# Substitutions in a nanobody against a P-II family nitrogen regulator

The target was a P-II family nitrogen regulator: MVKIEAIIRPERVNQVVQALEDIGCKGFHFVNVTGQGQQQGVEVFTGRGATTTSRSSLPKTLLVTVVKDDQKDSVVEAIIESARSGNIGDGKIFVSSVGEVIRVRTGDRNEDAL

The starting nanobody, numbered sequentially along its chain, was: EVQLLESGGGEVQPGGSLRLSCAASGFTVSDYVMSWYRQAPGKQREWVSVIFRRGATAYAESVKGRFTISRDNAKNTLYLQMSSLRAEDTAVYYCAKSETFSLHRGVDYWGQGTLVTVKP

Computed backbone of the complex, before any changes:
Amino acid sequence: MVKIEAIIRPERVNQVVQALEDIGCKGFHFVNVTGQGQQQGVEVFTGRGATTTSRSSLPKTLLVTVVKDDQKDSVVEAIIESARSGNIGDGKIFVSSVGEVIRVRTGDRNEDAL
Amino acid sequence: EVQLLESGGGEVQPGGSLRLSCAASGFTVSDYVMSWYRQAPGKQREWVSVIFRRGATAYAESVKGRFTISRDNAKNTLYLQMSSLRAEDTAVYYCAKSETFSLHRGVDYWGQGTLVTVKP
């Protein structure tokens, strides 16, 4: 079992959700987050010792789903195809192993909880 | 000009196997999302399988474990290997080309279809 965490553009969330549902990915959640990228702003020092900085921090969406091992590649591709614009800031996908999944309502475990 | 030409359909006994082919021209199959759909007599066209640009695959629940989508980039051809065929698999099978995968948005191009009949 794997956990897939995708940092994506907020405006792409609806089409990502649709793509996941279309391939049968039933369970996921998402949270609004703030992404910090490479800063292109320049620190400017005034004669008073104060500094100003320009920061690039952008709203992003973190989408999380846990899937069977044999679903990993199709879920990753579905997210890539629906989320990317081709521009800097399209985000990243993190894949990690999950040792155990437990459904709160029933106590079902692992693949039975998915 | 984009063209999709399906072949390999025919009559088969239950439990039998067939391989469908879709010869593509006017584009490279690995540059797009490629899918198989089917339409049984009197029913709506339904999704069967997809292969994404990077080669990942997904299947409708009704065919999972029995059908395998693949492609041959050198021949610019999409395939559907069907095994353990059942009467409910009787349909016209269509190859489809899309920029993105969606069951709710239109496919960009359809093939003309190839008929698969699973005899009782």

All structures and binding effects described here were predicted by a model, and experiments might show something different.

## CDR2 and CDR3 against the target helices

The first step put glutamine in place of the nanobody's Phe52 and tyrosine in place of Thr57, both in CDR2, with asparagine in place of Leu103 in CDR3. Predicted affinity fell sharply. Phe52 had rested against the target's Glu77, Ala78 and Glu81, Leu103 had met target Asp22, and Thr57 had only grazed target Ser74. The variant could not be placed reliably, and no single substitution could be blamed.

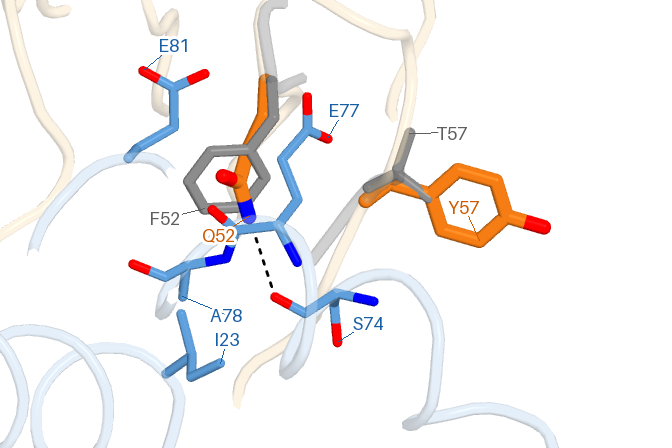
Glutamine in place of Phe52 and tyrosine in place of Thr57 are shown near target Ser74, Glu77 and Glu81, with old side chains gray, new ones orange and target residues blue. The close-ups each come from a single predicted structure, whose polar contacts are dashed; a bond that most other predictions lack is treated as absent in the text.

With the starting design still the current lead, CDR2 received methionine in place of Phe52, tryptophan in place of Arg54 and phenylalanine in place of Ala58. The combination was computed to be highly unfavorable. No dependable pose emerged, but losing the ring at 52 or adding bulk where Ala58 met target Ile23 could have spoiled the fit.

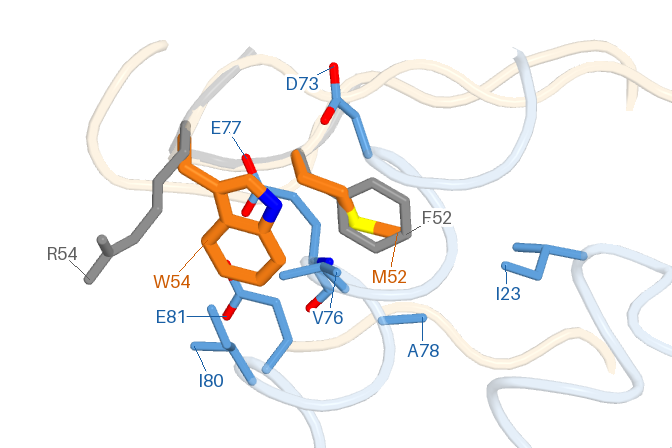
Tryptophan in place of Arg54 and methionine in place of Phe52 are overlaid on the earlier pose near target Glu77, Ala78 and Glu81.

In CDR3, proline in place of Phe101 and valine in place of Leu103 left predicted affinity about the same. Residue 101 exchanged the target's Asp22 and Ile23 for Glu81. Valine still touched Asp22, although the hydrogen bonds to it from the nanobody's residue 103 backbone and His104 disappeared. The loop seemed adaptable, but the pair was not kept.

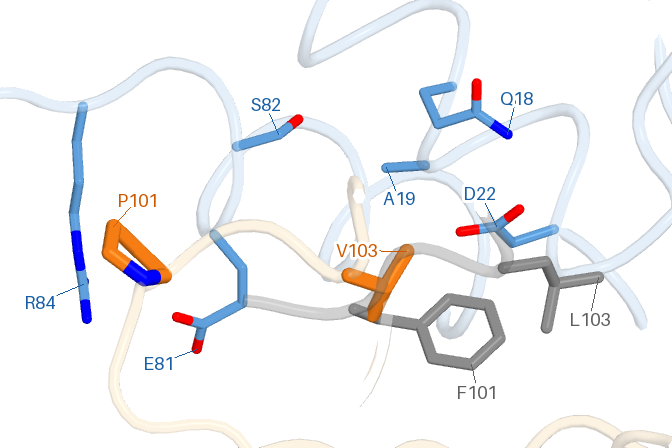
Proline in place of Phe101 and valine in place of Leu103 appear near target Asp22 and Glu81, with the old binder overlaid on the new pose.

Lysine in place of His104, also in CDR3, was predicted to be tolerated, without a gain, and was set aside. Lysine kept contact with target Gln18 but lost histidine's hydrogen bonds to Gln18 and Asp22, suggesting that those bonds contributed little.

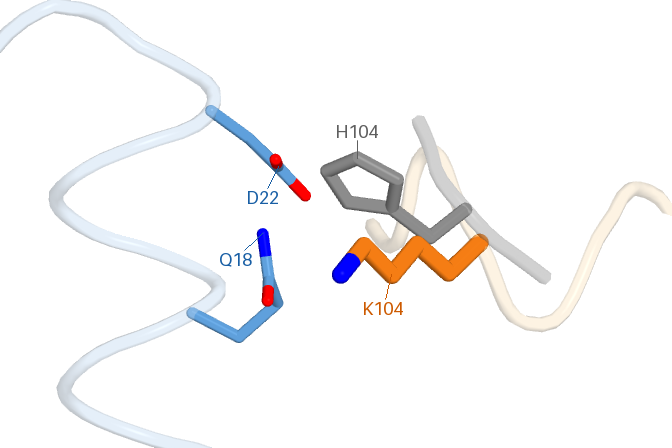
Lysine in place of His104 is shown beside target Gln18 and Asp22.

## CDR2 around the target's Glu77

The next step tested serine in place of Phe52 alone. The modelled interface deteriorated severely, leaving no trustworthy pose. A small polar side chain probably could not cover the surface that the ring had occupied across target Glu77, Ala78 and Glu81.

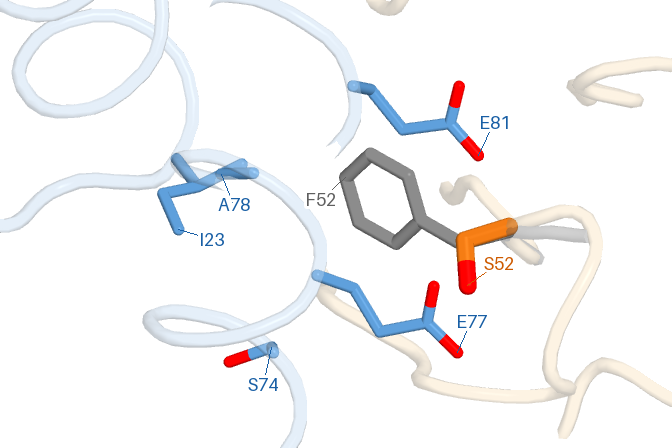
Serine in place of Phe52 is overlaid on the earlier pose beside target Glu77, Ala78 and Glu81.

Lysine in place of Ala56 was predicted to be very damaging. Alanine had nestled against target Asp73, Ser74 and Glu77, with its backbone hydrogen-bonded to Glu77. A positive charge might seem suited to these acidic neighbors, but there was probably too little room for lysine, although the pose was too uncertain to confirm this.

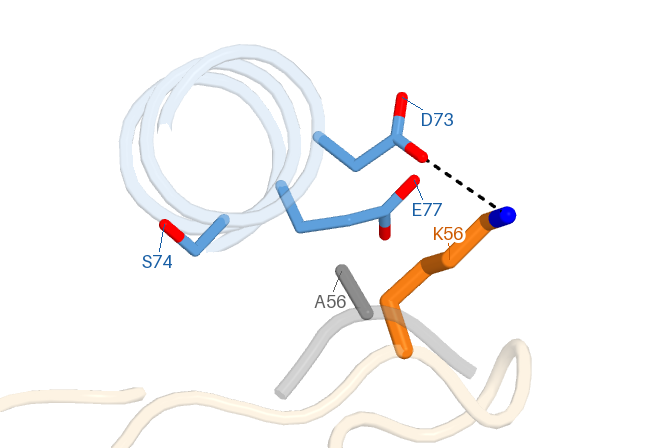
Lysine in place of Ala56 is shown with target Asp73, Ser74 and Glu77.

With lysine in place of Phe52 and lysine in place of Gly55, predicted affinity dropped steeply. The model found no convincing arrangement. Removing the ring could have sufficed, so the effect of replacing Gly55, whose backbone had bonded to target Glu77, remained unknown.

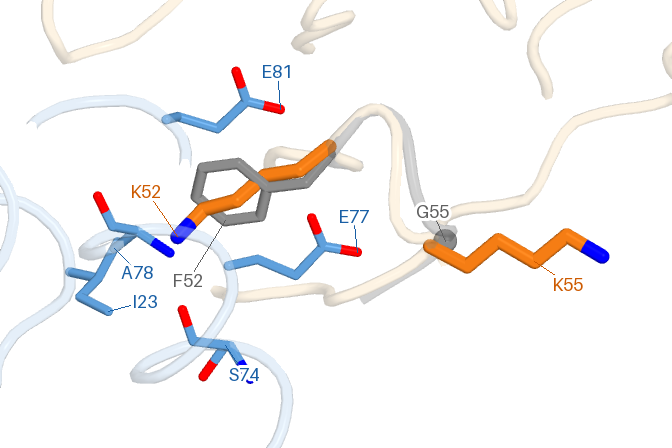
Lysines in place of Phe52 and Gly55 are overlaid on the earlier pose near target Glu77 and Glu81.

## The loops facing the target's Arg84, Gln18 and Asp22

Leucine in place of Arg54 in CDR2 was paired with arginine in place of His104 in CDR3. The modelled interface improved, and this variant became the current lead. Leucine preserved the packing and backbone hydrogen bond with target Glu77 while removing a positive charge near target Arg84. Arg104 touched target Gln18 but lacked histidine's hydrogen bonds. Relief of charge repulsion was a plausible cause, though neither substitution was tested alone.

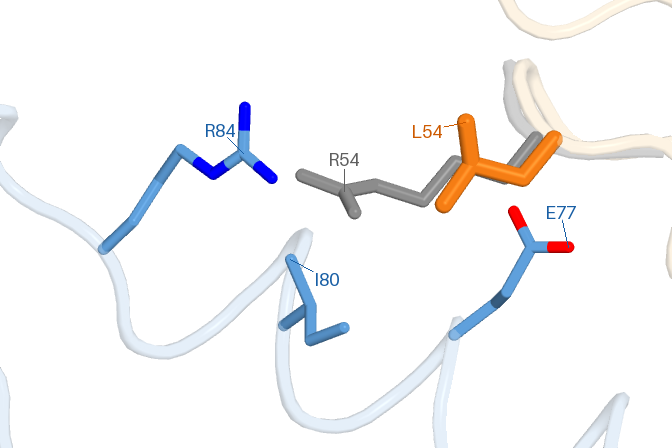
Leucine in place of Arg54 is shown with target Glu77, Ile80 and Arg84.

Asparagine in place of Leu103, now by itself, was computed to be unfavorable and was dropped. Leucine had supplied packing and a backbone hydrogen bond to target Asp22, whereas asparagine made no lasting contact. The nanobody's Val33 reached target Glu81, but Gly55 lost its bond to target Glu77 and Arg104 left target Gln18. Position 103 appeared to prefer a hydrophobic side chain.

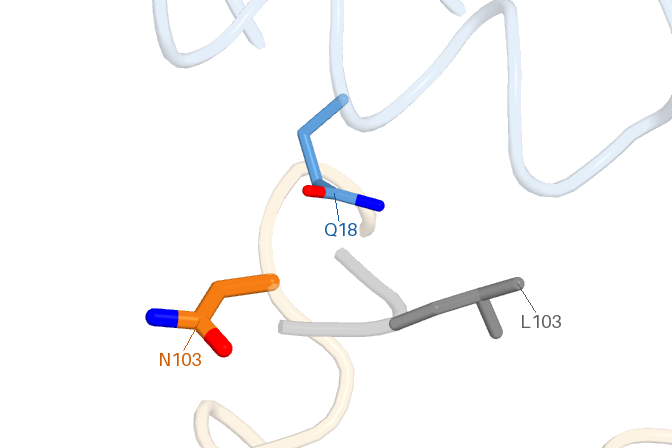
Asparagine in place of Leu103 appears with target Gln18, the old binder being overlaid on the new pose.

## The surface from the target's Ile23 to Glu81

Tyrosine in place of Phe52 raised predicted affinity and joined the current lead. Its ring covered the same target residues, Glu77, Ala78 and Glu81. Elsewhere, Val33 gained contact with target Glu81, Phe101 moved from target Asp22 and Ile23 to Gln15 and Ser82, and Arg104 left target Gln18. Retaining an aromatic ring probably preserved the fit, but the contacts did not reveal what the hydroxyl added.

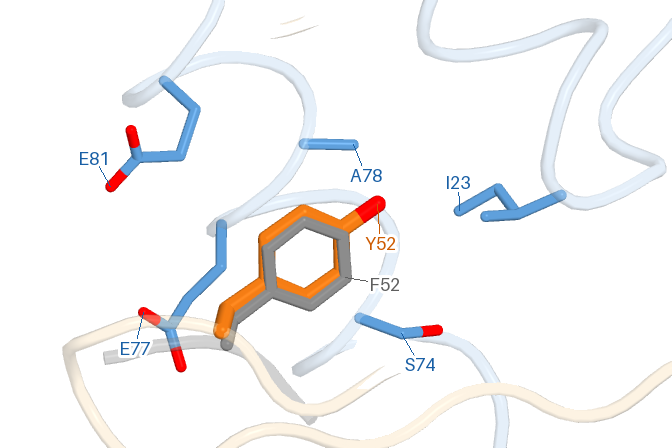
Tyrosine in place of Phe52 is shown among target Ile23, Glu77, Ala78 and Glu81.

The following step combined isoleucine in place of Val33 in CDR1 with aspartate in place of Glu99 and phenylalanine in place of Leu103 in CDR3. The set was predicted to be advantageous, and all three were carried forward. Residue 33 still touched target Glu81, and residue 99 had no stable contact in either form. Phe103 lacked leucine's backbone bond but spanned target Asp22 and Ile23. Tyr52 also reached Ile23, while new hydrogen bonds linked Ser102 to target Gln18 and Arg104 to the backbone of target Asp22. The gain could not be assigned to one substitution.

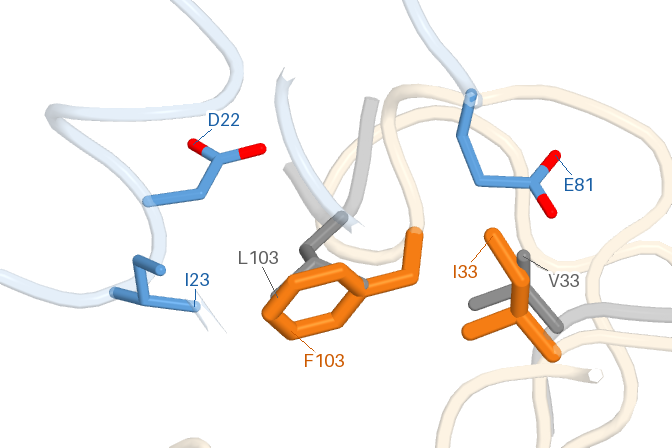
Phenylalanine in place of Leu103 and isoleucine in place of Val33 are shown with target Asp22, Ile23 and Glu81.

## The tips of CDR3 and CDR2

With asparagine in place of Phe101 and arginine in place of Ser102, the modelled interface deteriorated. Asn101 kept contact with target Glu81 and Ser82 and bonded to the Ser82 backbone, but lost the ring's contacts with target Gln15 and Gln18. Arg102 retained the bond to Gln18 and touched Gln15. The new contacts may not have repaid the lost aromatic packing.

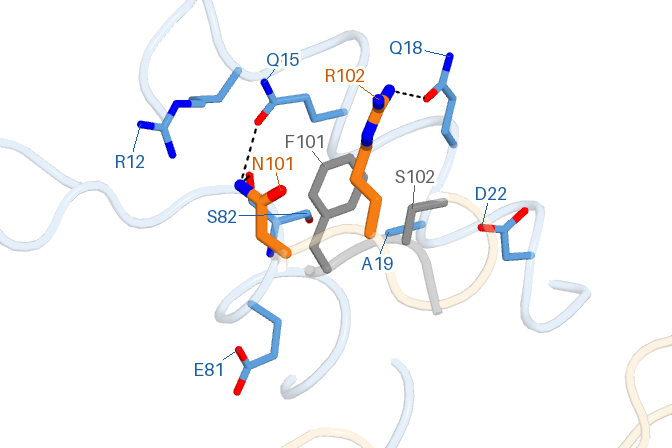
Asparagine in place of Phe101 and arginine in place of Ser102 appear near target Gln15, Gln18, Glu81 and Ser82.

Serine in place of Gly55 together with histidine in place of Ala56 was computed to be strongly unfavorable. Both original residues had made backbone hydrogen bonds to target Glu77. The variant had no reliable pose, perhaps because larger side chains prevented that close approach.

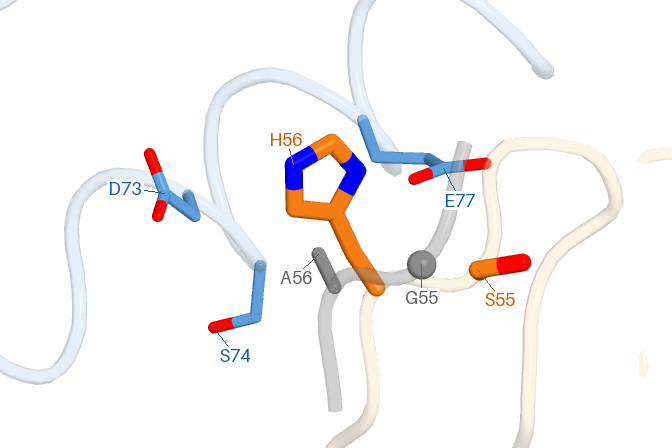
Histidine in place of Ala56 and serine in place of Gly55 are shown with target Asp73, Ser74 and Glu77.

Asparagine in place of Gly55 and glycine in place of Arg104 lowered predicted affinity. Asn55 kept the backbone bond to target Glu77. Gly104 bonded to target Asp22 through its own backbone but lacked arginine's packing there, and Ser102 switched its bond from target Gln18 to Asp22. Lost packing at 104 or strain at 55 could have been responsible.

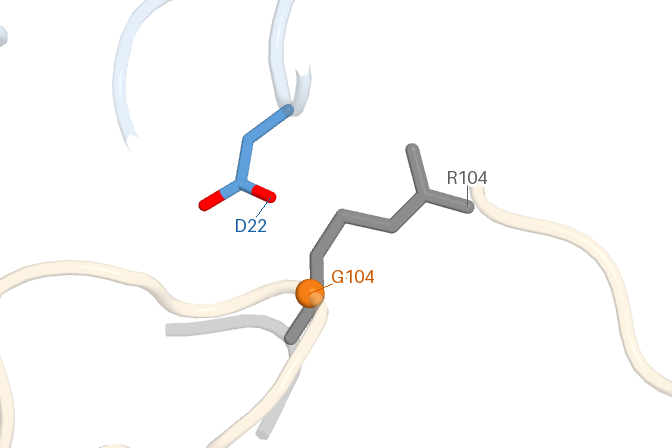
Glycine in place of Arg104 is shown beside target Asp22.

Arginine in place of Ala56 caused a large fall in predicted affinity. Alanine's close fit against target Asp73, Ser74 and Glu77 gave way to an uncertain pose. As with lysine, bulk apparently outweighed complementary charge.

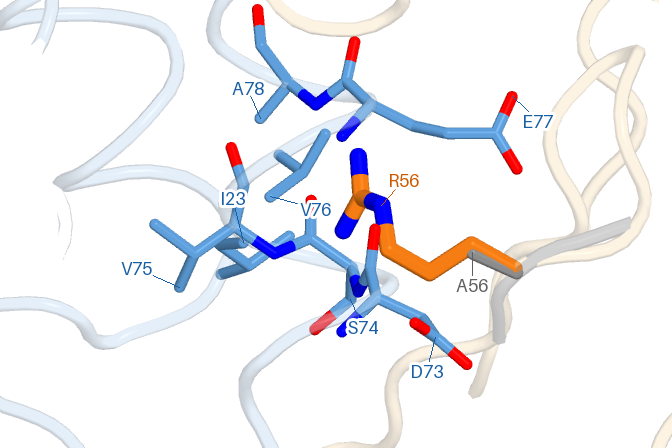
Arginine in place of Ala56 is overlaid on the earlier pose near target Asp73, Ser74 and Glu77.

Leucine in place of Phe103, a reversion, was computed to be roughly neutral, and the current lead kept phenylalanine. Leucine recovered its backbone bond to target Asp22, but residues 52 and 103 lost target Ile23, and Arg104 lost Asp22. The two arrangements seemed comparable, so phenylalanine alone was unlikely to explain the earlier gain from three substitutions.

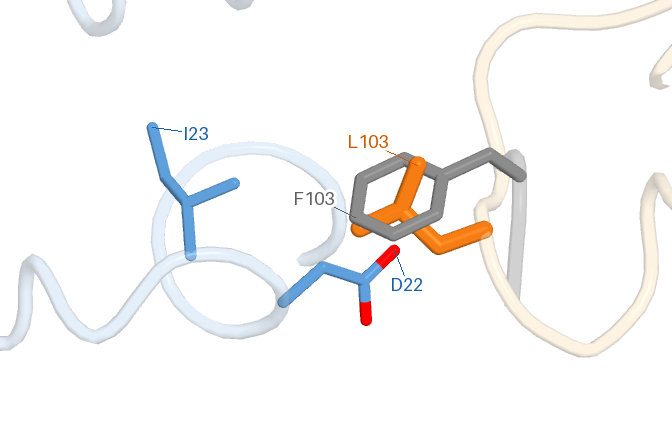
Leucine in place of Phe103 is shown with target Asp22 and Ile23.

## The whole interface

The best design carried Ile33, Tyr52, Leu54, Asp99, Phe103 and Arg104, and its predicted affinity was far above that of the start. Its sequence was: EVQLLESGGGEVQPGGSLRLSCAASGFTVSDYIMSWYRQAPGKQREWVSVIYRLGATAYAESVKGRFTISRDNAKNTLYLQMSSLRAEDTAVYYCAKSDTFSFRRGVDYWGQGTLVTVKP

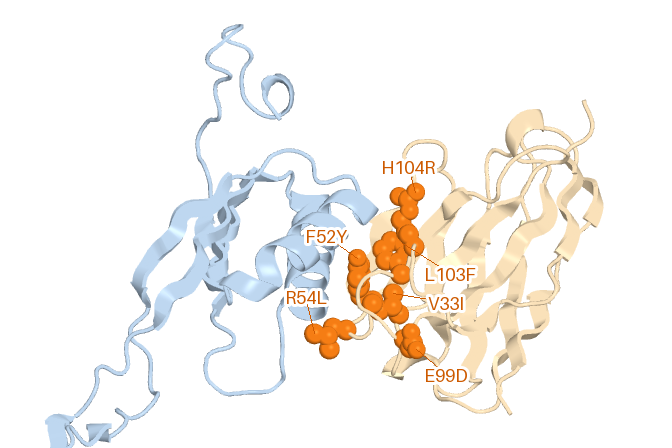
The final complex is shown with the target pale blue, the binder pale orange and side chains that differ from the start as orange spheres.

The predictions favored a closely fitted CDR2 against the target helix bearing Glu77 and Glu81. This meant an aromatic residue at binder position 52, preferably tyrosine, a small one at 56, and backbone hydrogen bonds from residues 54 to 56 to target Glu77. Uncharged leucine at 54 appeared to suit the neighborhood of target Arg84. Glycine was the safest choice at 55, though never varied alone, and the salt bridge from Arg53 to target Glu81 was retained untested.

In CDR3 the predictions allowed more variety, favoring a hydrophobic residue at 103 beside target Asp22 and accepting histidine, lysine or arginine at 104. They argued against asparagine at 103 and the pairing of Asn101 with Arg102, and most strongly against losing the ring at 52 or adding bulk at 56, even with a charge opposite to that of the nearby target surface.